# Reshaping a nanobody against a sunflower phytocyanin

The starting design is a nanobody modelled against the strands and neighbouring loops of a phytocyanin domain, a cupredoxin from Helianthus annuus.

Target: MKANNPSTKIMRLNLVVVTAIAMAYAQIPATLSFYIHLVGGKAWDVPSKPNHYETWAKGEKFTKDDILVFDFCTGMHTVAEVPKVAYDTCNTTAAKTIETLGPTTVTVSNVGMYFFICTKHCQSGQKVAIDVKPS

Starting nanobody: DVQLVESGGGLVQPGGSLRLSCAASGDTSRVIMMGWYRQAPGKQRELVATILRNGTTIYADSVKGRFTISRDNAKNTVYLQMNSLRPEDTAVYYCNALAIEGGGELEQYWGQGTLVTVSS

This is the structural model for those sequences.
């Protein structure tokens, strides 16, 4: 389903580029923004359905410089960015960095695919692939 | 709830420097970003700089290379070092914190603002 829900966790942080010229009449300032995504729609946890995160990600649009928020209690889950092969096999030793303190944030600064797993529960479907498009 | 108190604003000549501070109190355990916005008279409030929970920093293009955001976790305080100030930087500067509330809701908290004036 592609219908947006008013409770979706996308929030736009507005970057306003202020032009140096003030006019006698009101000017509409240019804004720069990026989206904030709550991964999974709510919490970063063990899903009840194996395709939960895939379904969530299909319903989102990700662009360069967006922020991903993984909401979890410290000690319960982790966030590890991994290569595709490690994502497919849930190879936790391939993670270069592992975020253990929740909630945590990740910026997707490049166009292309990102793969995230929980090192504890990847085999249970706690993983997500994110396809980041150009702005 | 999170309370934010800014300090460090003032009058400075072009090319000068100021350091803003924002002290956070209350329940800061779910804050995922803290940063600075500014608003010049008659303009919309705009993001200046923010620091994410994982330490990543984000700057508006207009301040990159001149402003530096930093954080002291022991004091729950975020700083904005503003160098090479220009008259165009004149604005009220507001501290902002973004927190996750229960159920995946995002909430913003604002300070009262501190005035920065860059003028000869």
């Amino acid at each position: 389903m592609k219908a947006n829900n008013p409770s979706t966790k996308i929030m736009r942080l507005n970057l306003v580029v202020v032009t140096a010229i003030a006019m006698a009449y009101a000017q509409i300032p240019a804004t720069l923004s990026f989206y904030i995504h709550l991964v999974g729609g709510k919490a970063w946890d063990v899903p009840s359905k194996p395709n939960h995160y895939e379904t969530w990600a299909k319903g989102e649009k990700f662009t360069k410089d967006d922020i991903l928020v993984f909401d979890f209690c410290t000690g319960m889950h982790t966030v590890a960015e991994v290569p595709k092969v490690a994502y497919d096999t849930c190879n936790t030793t391939a993670a270069k960095t592992i975020e253990t303190l929740g909630p945590t944030t990740v910026t997707v600064s490049n166009v292309g695919m990102y793969f995230f797993i929980c090192t504890k529960h990847c085999q249970s479907g706690q993983k997500v692939a994110i396809d980041v498009k150009p702005s | 709830d999170v309370q934010l108190v800014e300090s460090g604003g003032g009058l400075v000549q072009p090319g000068g420097s100021l350091r803003l501070s924002c002290a956070a109190s209350g329940d800061t355990s779910r804050v995922i970003m803290m940063g600075w916005y500014r608003q010049a008279p008659g303009k919309q409030r705009e993001l200046v700089a923010t620091i994410l929970r994982n330490g990543t920093t984000i700057y508006a293009d207009s301040v990159k290379g001149r402003f530096t955001i930093s954080r002291d976790n022991a004091k729950n305080t975020v700083y904005l070092q503003m160098n090479s100030l220009r008259p165009e930087d004149t604005a009220v500067y507001y501290c902002n914190a973004l927190a996750i509330e229960g159920g995946g809701e995002l909430e913003q908290y604002w300070g009262q603002g501190t005035l920065v004036t860059v003028s000869s």

Numbering runs sequentially along each chain, without an antibody scheme. In CDR1, Arg30 forms a salt bridge with target Asp71, and Ile32 rests on target Val69, Pro103 and Thr105. In CDR2, Arg53 and Asn54 hydrogen-bond to the target backbone at Pro103 and Thr105, while Leu52 and Ile58 cover target Ile67 and Phe34. CDR3 adds hydrophobic contacts through Ile100 and Leu106.

All structures and binding outcomes here are computed predictions, not measurements. Each design is compared with the parent sequence, the best one so far.

## Ile58→Leu and Ile100→Leu

Does side-chain branching matter here?

Result: The modelled interface holds level. Leu58 still meets target Phe34, and Leu100 keeps target Val69, Asp71 and Pro103 while adding Leu38. Binder Leu106 loses target Met11. Both sites appear to accept either isomer, and the parent sequence stays.

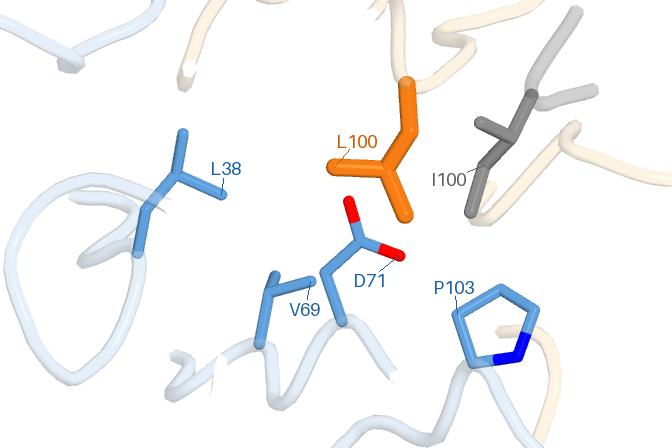
Ile100→Leu, with the old side chain gray, the new one orange, and target Leu38, Val69, Asp71 and Pro103 blue. The close-ups each come from a single predicted structure, whose polar contacts are dashed; the text counts only contacts that most of the models share.

## Arg30→Asn, Ile32→Phe, Leu52→Arg and Gly104→Ser

What happens when all three loops change?

Result: The design underperforms badly in silico. In a different pose, Arg52 pairs with target Glu99 and Ser104 hydrogen-bonds to target Asp71. However, Asn30 gives up the original salt bridge and Phe32 misses target Thr105. The new polar contacts apparently cannot compensate.

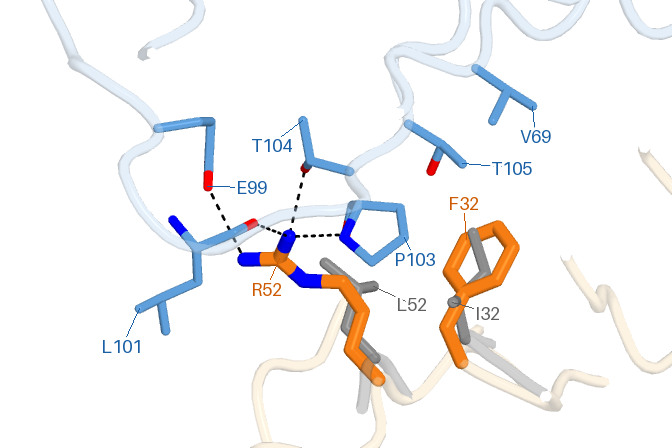
Leu52→Arg and Ile32→Phe near target Val69, Glu99 and Pro103, with the old binder laid onto the new pose.

## Leu52→Phe, Asn54→Arg, Ile58→Phe and Leu98→Ile

How does a bulkier CDR2 fare?

Result: These swaps are predicted to destabilize the complex greatly. Both new rings reach target Phe34, but Arg54 loses the backbone hydrogen bond to target Thr105, and CDR3 gives up packing against target Val69 and Ile36. The added bulk may push the binder out of position.

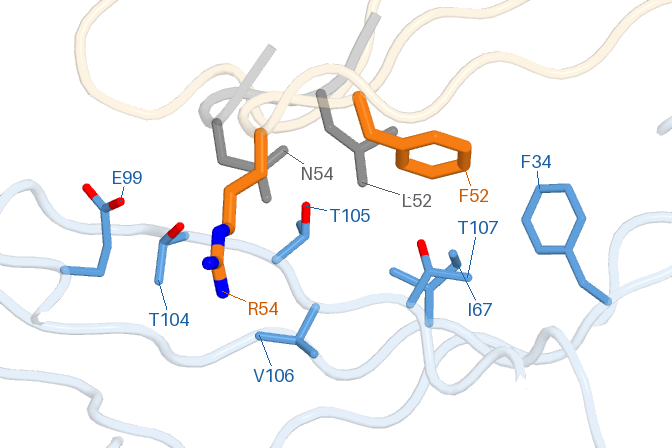
Asn54→Arg and Leu52→Phe beside target Phe34, Ile67 and Thr105.

## Ser29→Val and Asn54→Thr

What do two small, branched side chains do?

Result: Performance in silico is about the same. Residue 29 still only grazes target Pro103. Thr54 drops the hydrogen bond to target Thr105, suggesting that this bond, as asparagine makes it, is dispensable.

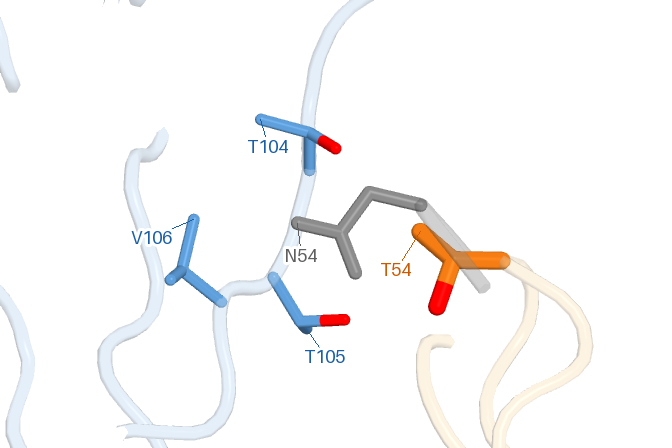
Asn54→Thr alongside target Thr104, Thr105 and Val106.

## Arg53→Thr and Glu105→Arg

What if CDR2 loses an arginine and CDR3 gains one?

Result: Predicted stability is essentially unchanged. Thr53 trades contact with target Pro103 for hydrogen bonds to target Thr105, plausibly an even exchange. The binder's Arg105 merely brushes target Leu38.

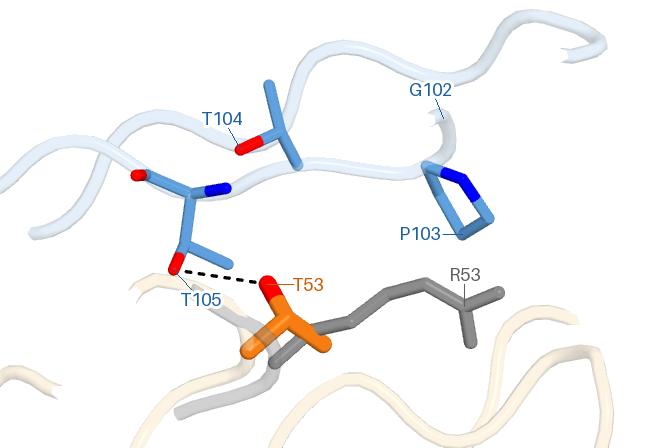
Arg53→Thr next to target Gly102 through Thr105.

## Arg30→His, Arg53→His, Ile58→Val and Leu98→Met

How do histidines compare with the arginines?

Result: The modelled interface deteriorates sharply. Histidine is shorter and mostly uncharged, and both the salt bridge to target Asp71 and the hydrogen bond to target Pro103 disappear. Val58 retains target Phe34 and Met98 settles against target Ile36, seemingly too little in return.

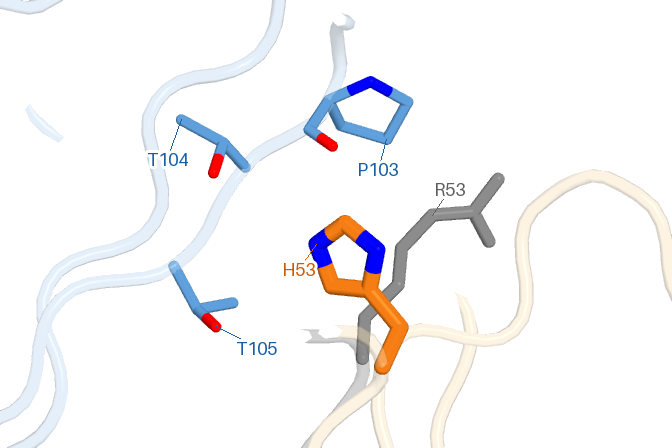
Arg53→His near target Pro103 and Thr105, with the old binder superimposed on the new pose.

## Ser29→Ala, Asn54→Asp, Ile58→Ser and Gly104→Leu

What comes of a more polar CDR2?

Result: This design underperforms in silico. Asp54 keeps a hydrogen bond to target Thr105 and Leu104 meets target Lys42, but Ser58 leaves target Phe34. Uncovering that aromatic ring is a plausible cost, though no swap is tested alone.

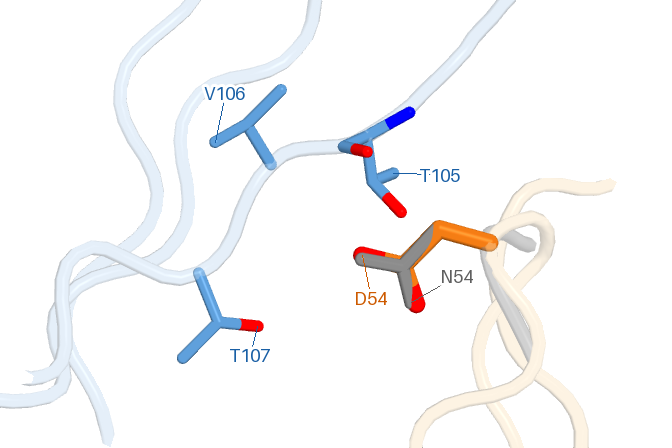
Asn54→Asp by target Thr105, Val106 and Thr107, with the old binder placed on the new pose.

## Asn54→Val, Ile58→Asn, Glu105→Pro and Leu106→Gly

What if proline and glycine enter CDR3 while CDR2 changes?

Result: The complex is predicted to be strongly destabilized. No reliable pose emerges, so the new contacts are unknown. The swaps remove hydrophobic side chains that covered target Phe34, Met11 and Ile36, and may also reshape CDR3.

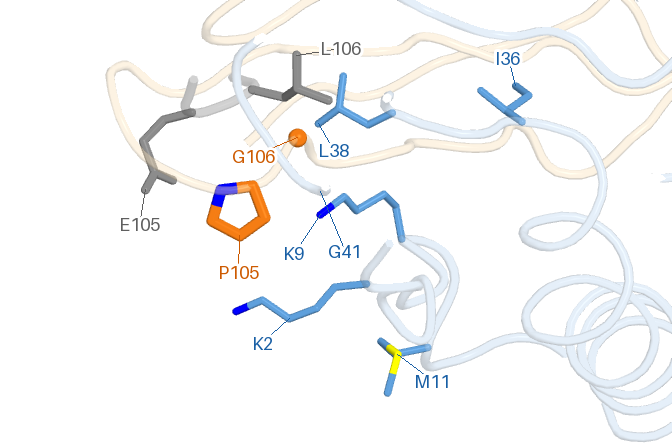
Leu106→Gly and Glu105→Pro with target Lys9, Met11 and Ile36.

## Arg30→Tyr and Glu105→Asp

How does an aromatic ring compare with a charge in CDR1?

Result: The modelled interface deteriorates. Tyr30 leans on target Pro103 but cannot form a salt bridge with target Asp71. Binder Glu105 had little contact to lose, so the missing arginine is the likelier cause.

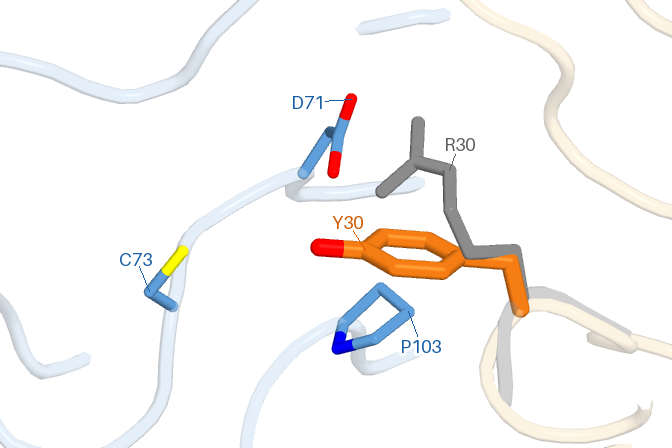
Arg30→Tyr near target Asp71 and Pro103, with the old binder overlaid on the new pose.

## Ser29→Ala and Leu106→Ile

Do two conservative swaps register?

Result: The design roughly ties with the parent sequence in silico. Ile106 covers target Met11 and Ile36 as leucine did, and Ala29 remains on the fringe. This hydrophobic patch seems indifferent to the branching.

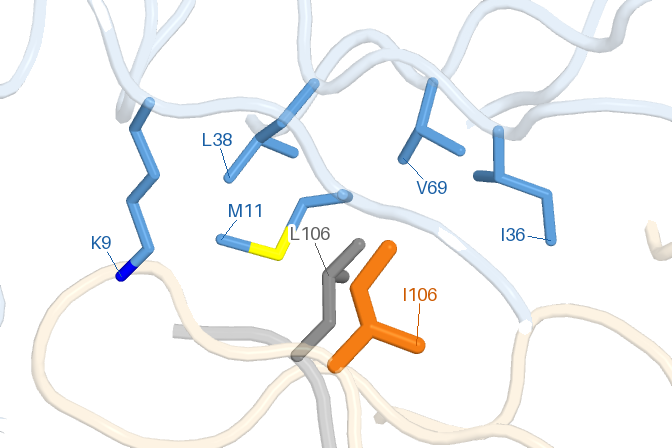
Leu106→Ile among target Met11, Ile36 and Leu38.

## Ile100→Lys and Gly103→Asp

How does CDR3 respond to two new charges?

Result: The design underperforms by a wide margin in silico. Its placement is too uncertain to read. Ile100 lay against target Val69, Asp71 and Pro103, and a lysine may suit that largely nonpolar patch poorly despite the acid. Losing the flexible glycine could also matter.

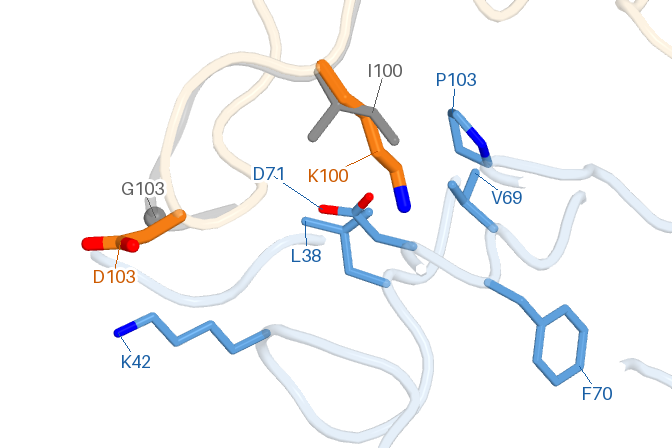
Ile100→Lys and Gly103→Asp, laid onto the earlier pose, near target Lys42, Val69 and Asp71.

## Leu52→Arg, Arg53→Ala, Thr56→Ser and Ile100→Phe

What if CDR2's arginine moves back one place and CDR3 gains a ring?

Result: A large destabilization is predicted. Arg52 again pairs with target Glu99 in a different pose, while Ala53 loses target Pro103. Phe100 preserves isoleucine's contacts, which points tentatively to CDR2 as the problem.

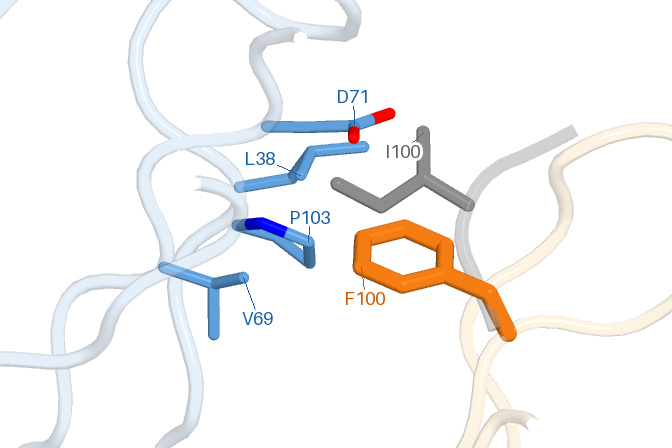
Ile100→Phe against target Leu38, Val69, Asp71 and Pro103.

## Asn54→Thr and Glu105→Asp

How do these two earlier swaps behave together?

Result: The modelled interface is neither better nor worse. Thr54 again forgoes the bond to target Thr105, and the binder's Asp105 only skims target Leu38. This supports the inference that Arg30→Tyr caused the decline when paired with Glu105→Asp.

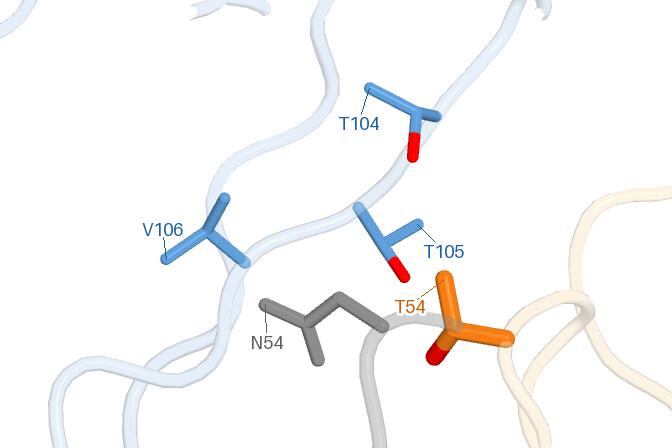
Asn54→Thr facing target Thr104, Thr105 and Val106.

## Leu52→Pro and Asn54→Asp

What do a proline and an acid do in CDR2?

Result: The modelled interface improves greatly, and both swaps enter the parent sequence. Pro52 keeps target Ile67 but releases target Thr105. Asp54 lies against target Thr105 and Val106, bonding to Thr105 and to both the backbone and side chain of target Thr107. Binder Arg53 gains a backbone hydrogen bond to target Thr105, and binder Thr56 meets target Thr107, although binder Ile100 loses target Val69.

Proline restricts the backbone and may hold the loop along this target strand. Asp54 made no bonds to target Thr107 in the earlier design that kept Leu52, so the swaps may cooperate.

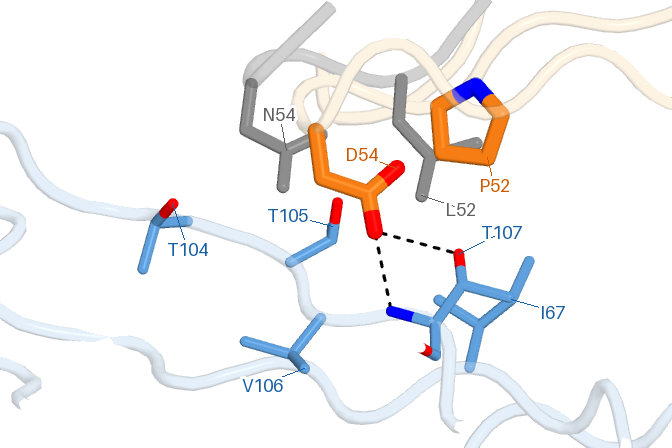
Asn54→Asp and Leu52→Pro with target Ile67 and Thr104 through Thr107.

## Ser29→Arg, Pro52→Leu, Arg53→Gly and Ile100→Asp

What follows when leucine returns and the charges are rearranged?

Result: The design underperforms severely in silico. It has no dependable pose to interpret. Removing Pro52 and Arg53 may loosen CDR2, while Asp100 would put a negative charge near target Asp71.

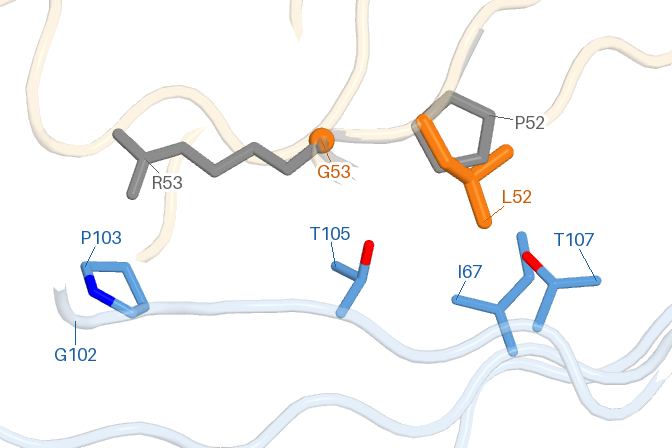
Pro52→Leu and Arg53→Gly, superimposed on the earlier pose, near target Ile67, Pro103 and Thr105.

## Ile58→Leu, Ala99→Lys, Ile100→Leu and Gln108→Asp

How do the two leucines fare alongside new CDR3 charges?

Result: The swaps are predicted to stabilize the complex, and all four join the parent sequence. Where Gln108 hardly reached target Val16, Asp108 forms a salt bridge with target Arg12 and a hydrogen bond to the backbone of target Met1. Framework residues Gln44 and Leu47 gain target Val17 and Asn14.

Leu58 keeps target Phe34 and trades target Leu32 for Asp65, Leu100 retains its partners, and Lys99 makes no lasting contact. Since the leucines were neutral earlier, Asp108 is a plausible contributor, though it is not isolated.

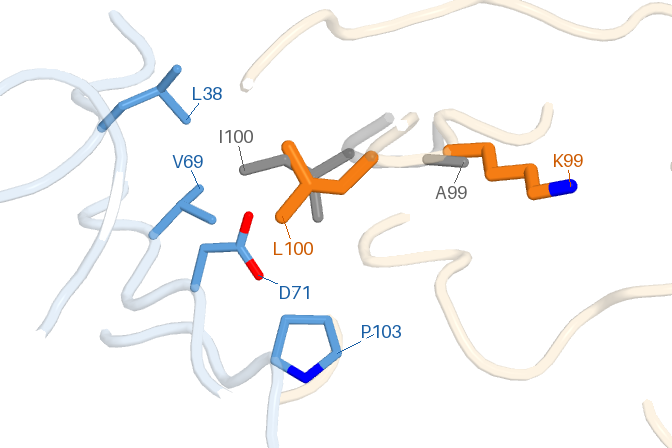
Ile100→Leu and Ala99→Lys with target Leu38, Val69, Asp71 and Pro103.

## Tyr59→Trp and Asp108→Gly

What if one side chain grows and another disappears?

Result: The modelled interface deteriorates. Gly108 lets go of target Met1 and Arg12, and the framework contacts with target Val17 and Asn14 vanish too. Trp59, like tyrosine, only grazes target Leu32, so the missing aspartate probably explains the decline.

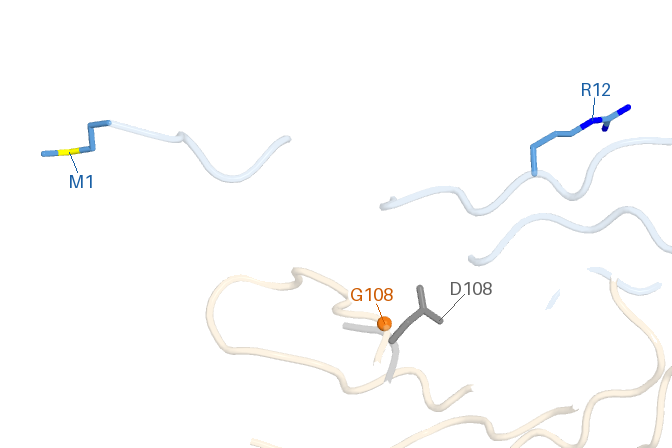
Asp108→Gly beside target Met1 and Arg12.

## Pro52→Leu, Leu98→Asn, Gly103→Glu and Asp108→Glu

How does a more polar CDR3 combine with leucine in CDR2?

Result: A steep loss of stability is predicted. Glu103 gains a salt bridge to target Lys42, but Asn98 and Glu108 both lose target Arg12, hinting that charge alone is not enough at binder position 108. Leu52 still touches target Ile67, while binder Met33 no longer does.

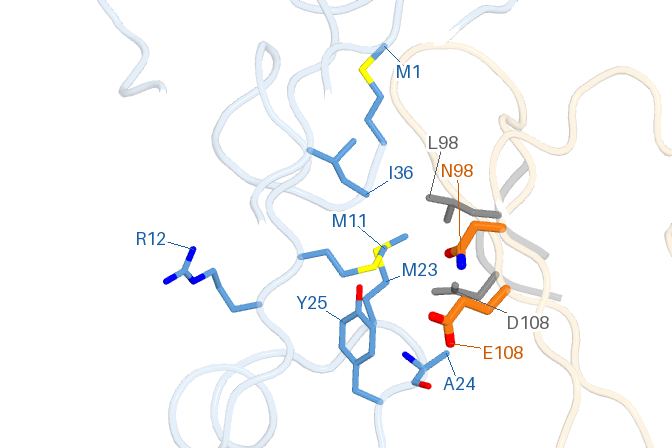
Asp108→Glu and Leu98→Asn with target Met1, Arg12 and Ile36.

## The final design

The best design carries Leu52→Pro, Asn54→Asp, Ile58→Leu, Ala99→Lys, Ile100→Leu and Gln108→Asp. It far outperforms the start in silico, with a confidently predicted interface.

Final nanobody: DVQLVESGGGLVQPGGSLRLSCAASGDTSRVIMMGWYRQAPGKQRELVATIPRDGTTLYADSVKGRFTISRDNAKNTVYLQMNSLRPEDTAVYYCNALKLEGGGELEDYWGQGTLVTVSS

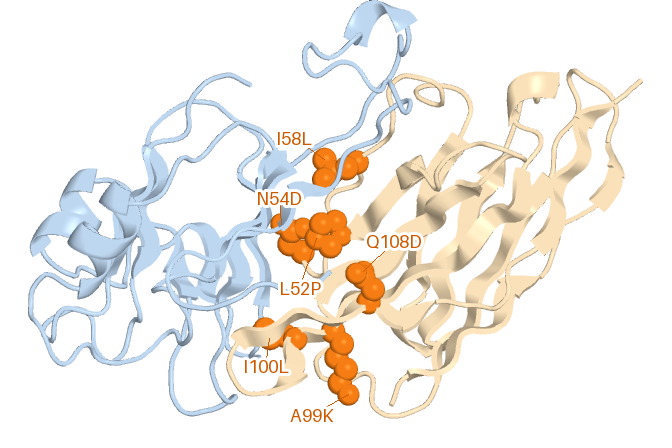
The final complex, with the target pale blue, the binder pale orange and the changed side chains as orange spheres.

## What this target wants

The predictions favor a CDR2 that hydrogen-bonds along target Pro103 to Thr107, with Pro52 and Asp54 together and arginine or possibly threonine between them. They also favor salt bridges from binder Arg30 to target Asp71 and from binder Asp108 to target Arg12.

Elsewhere, the models prefer medium-sized hydrophobic side chains. Leucine or isoleucine suits binder position 58 against target Phe34, position 100 against target Pro103, and position 106 against target Ile36.

The predictions argue against removing Arg30, placing arginine or phenylalanine at binder position 52, making 58 polar, or charging 100. These warnings come from combined swaps, so each is an inference. Across these designs, a new salt bridge does not rescue a modelled interface that has given up its established contacts.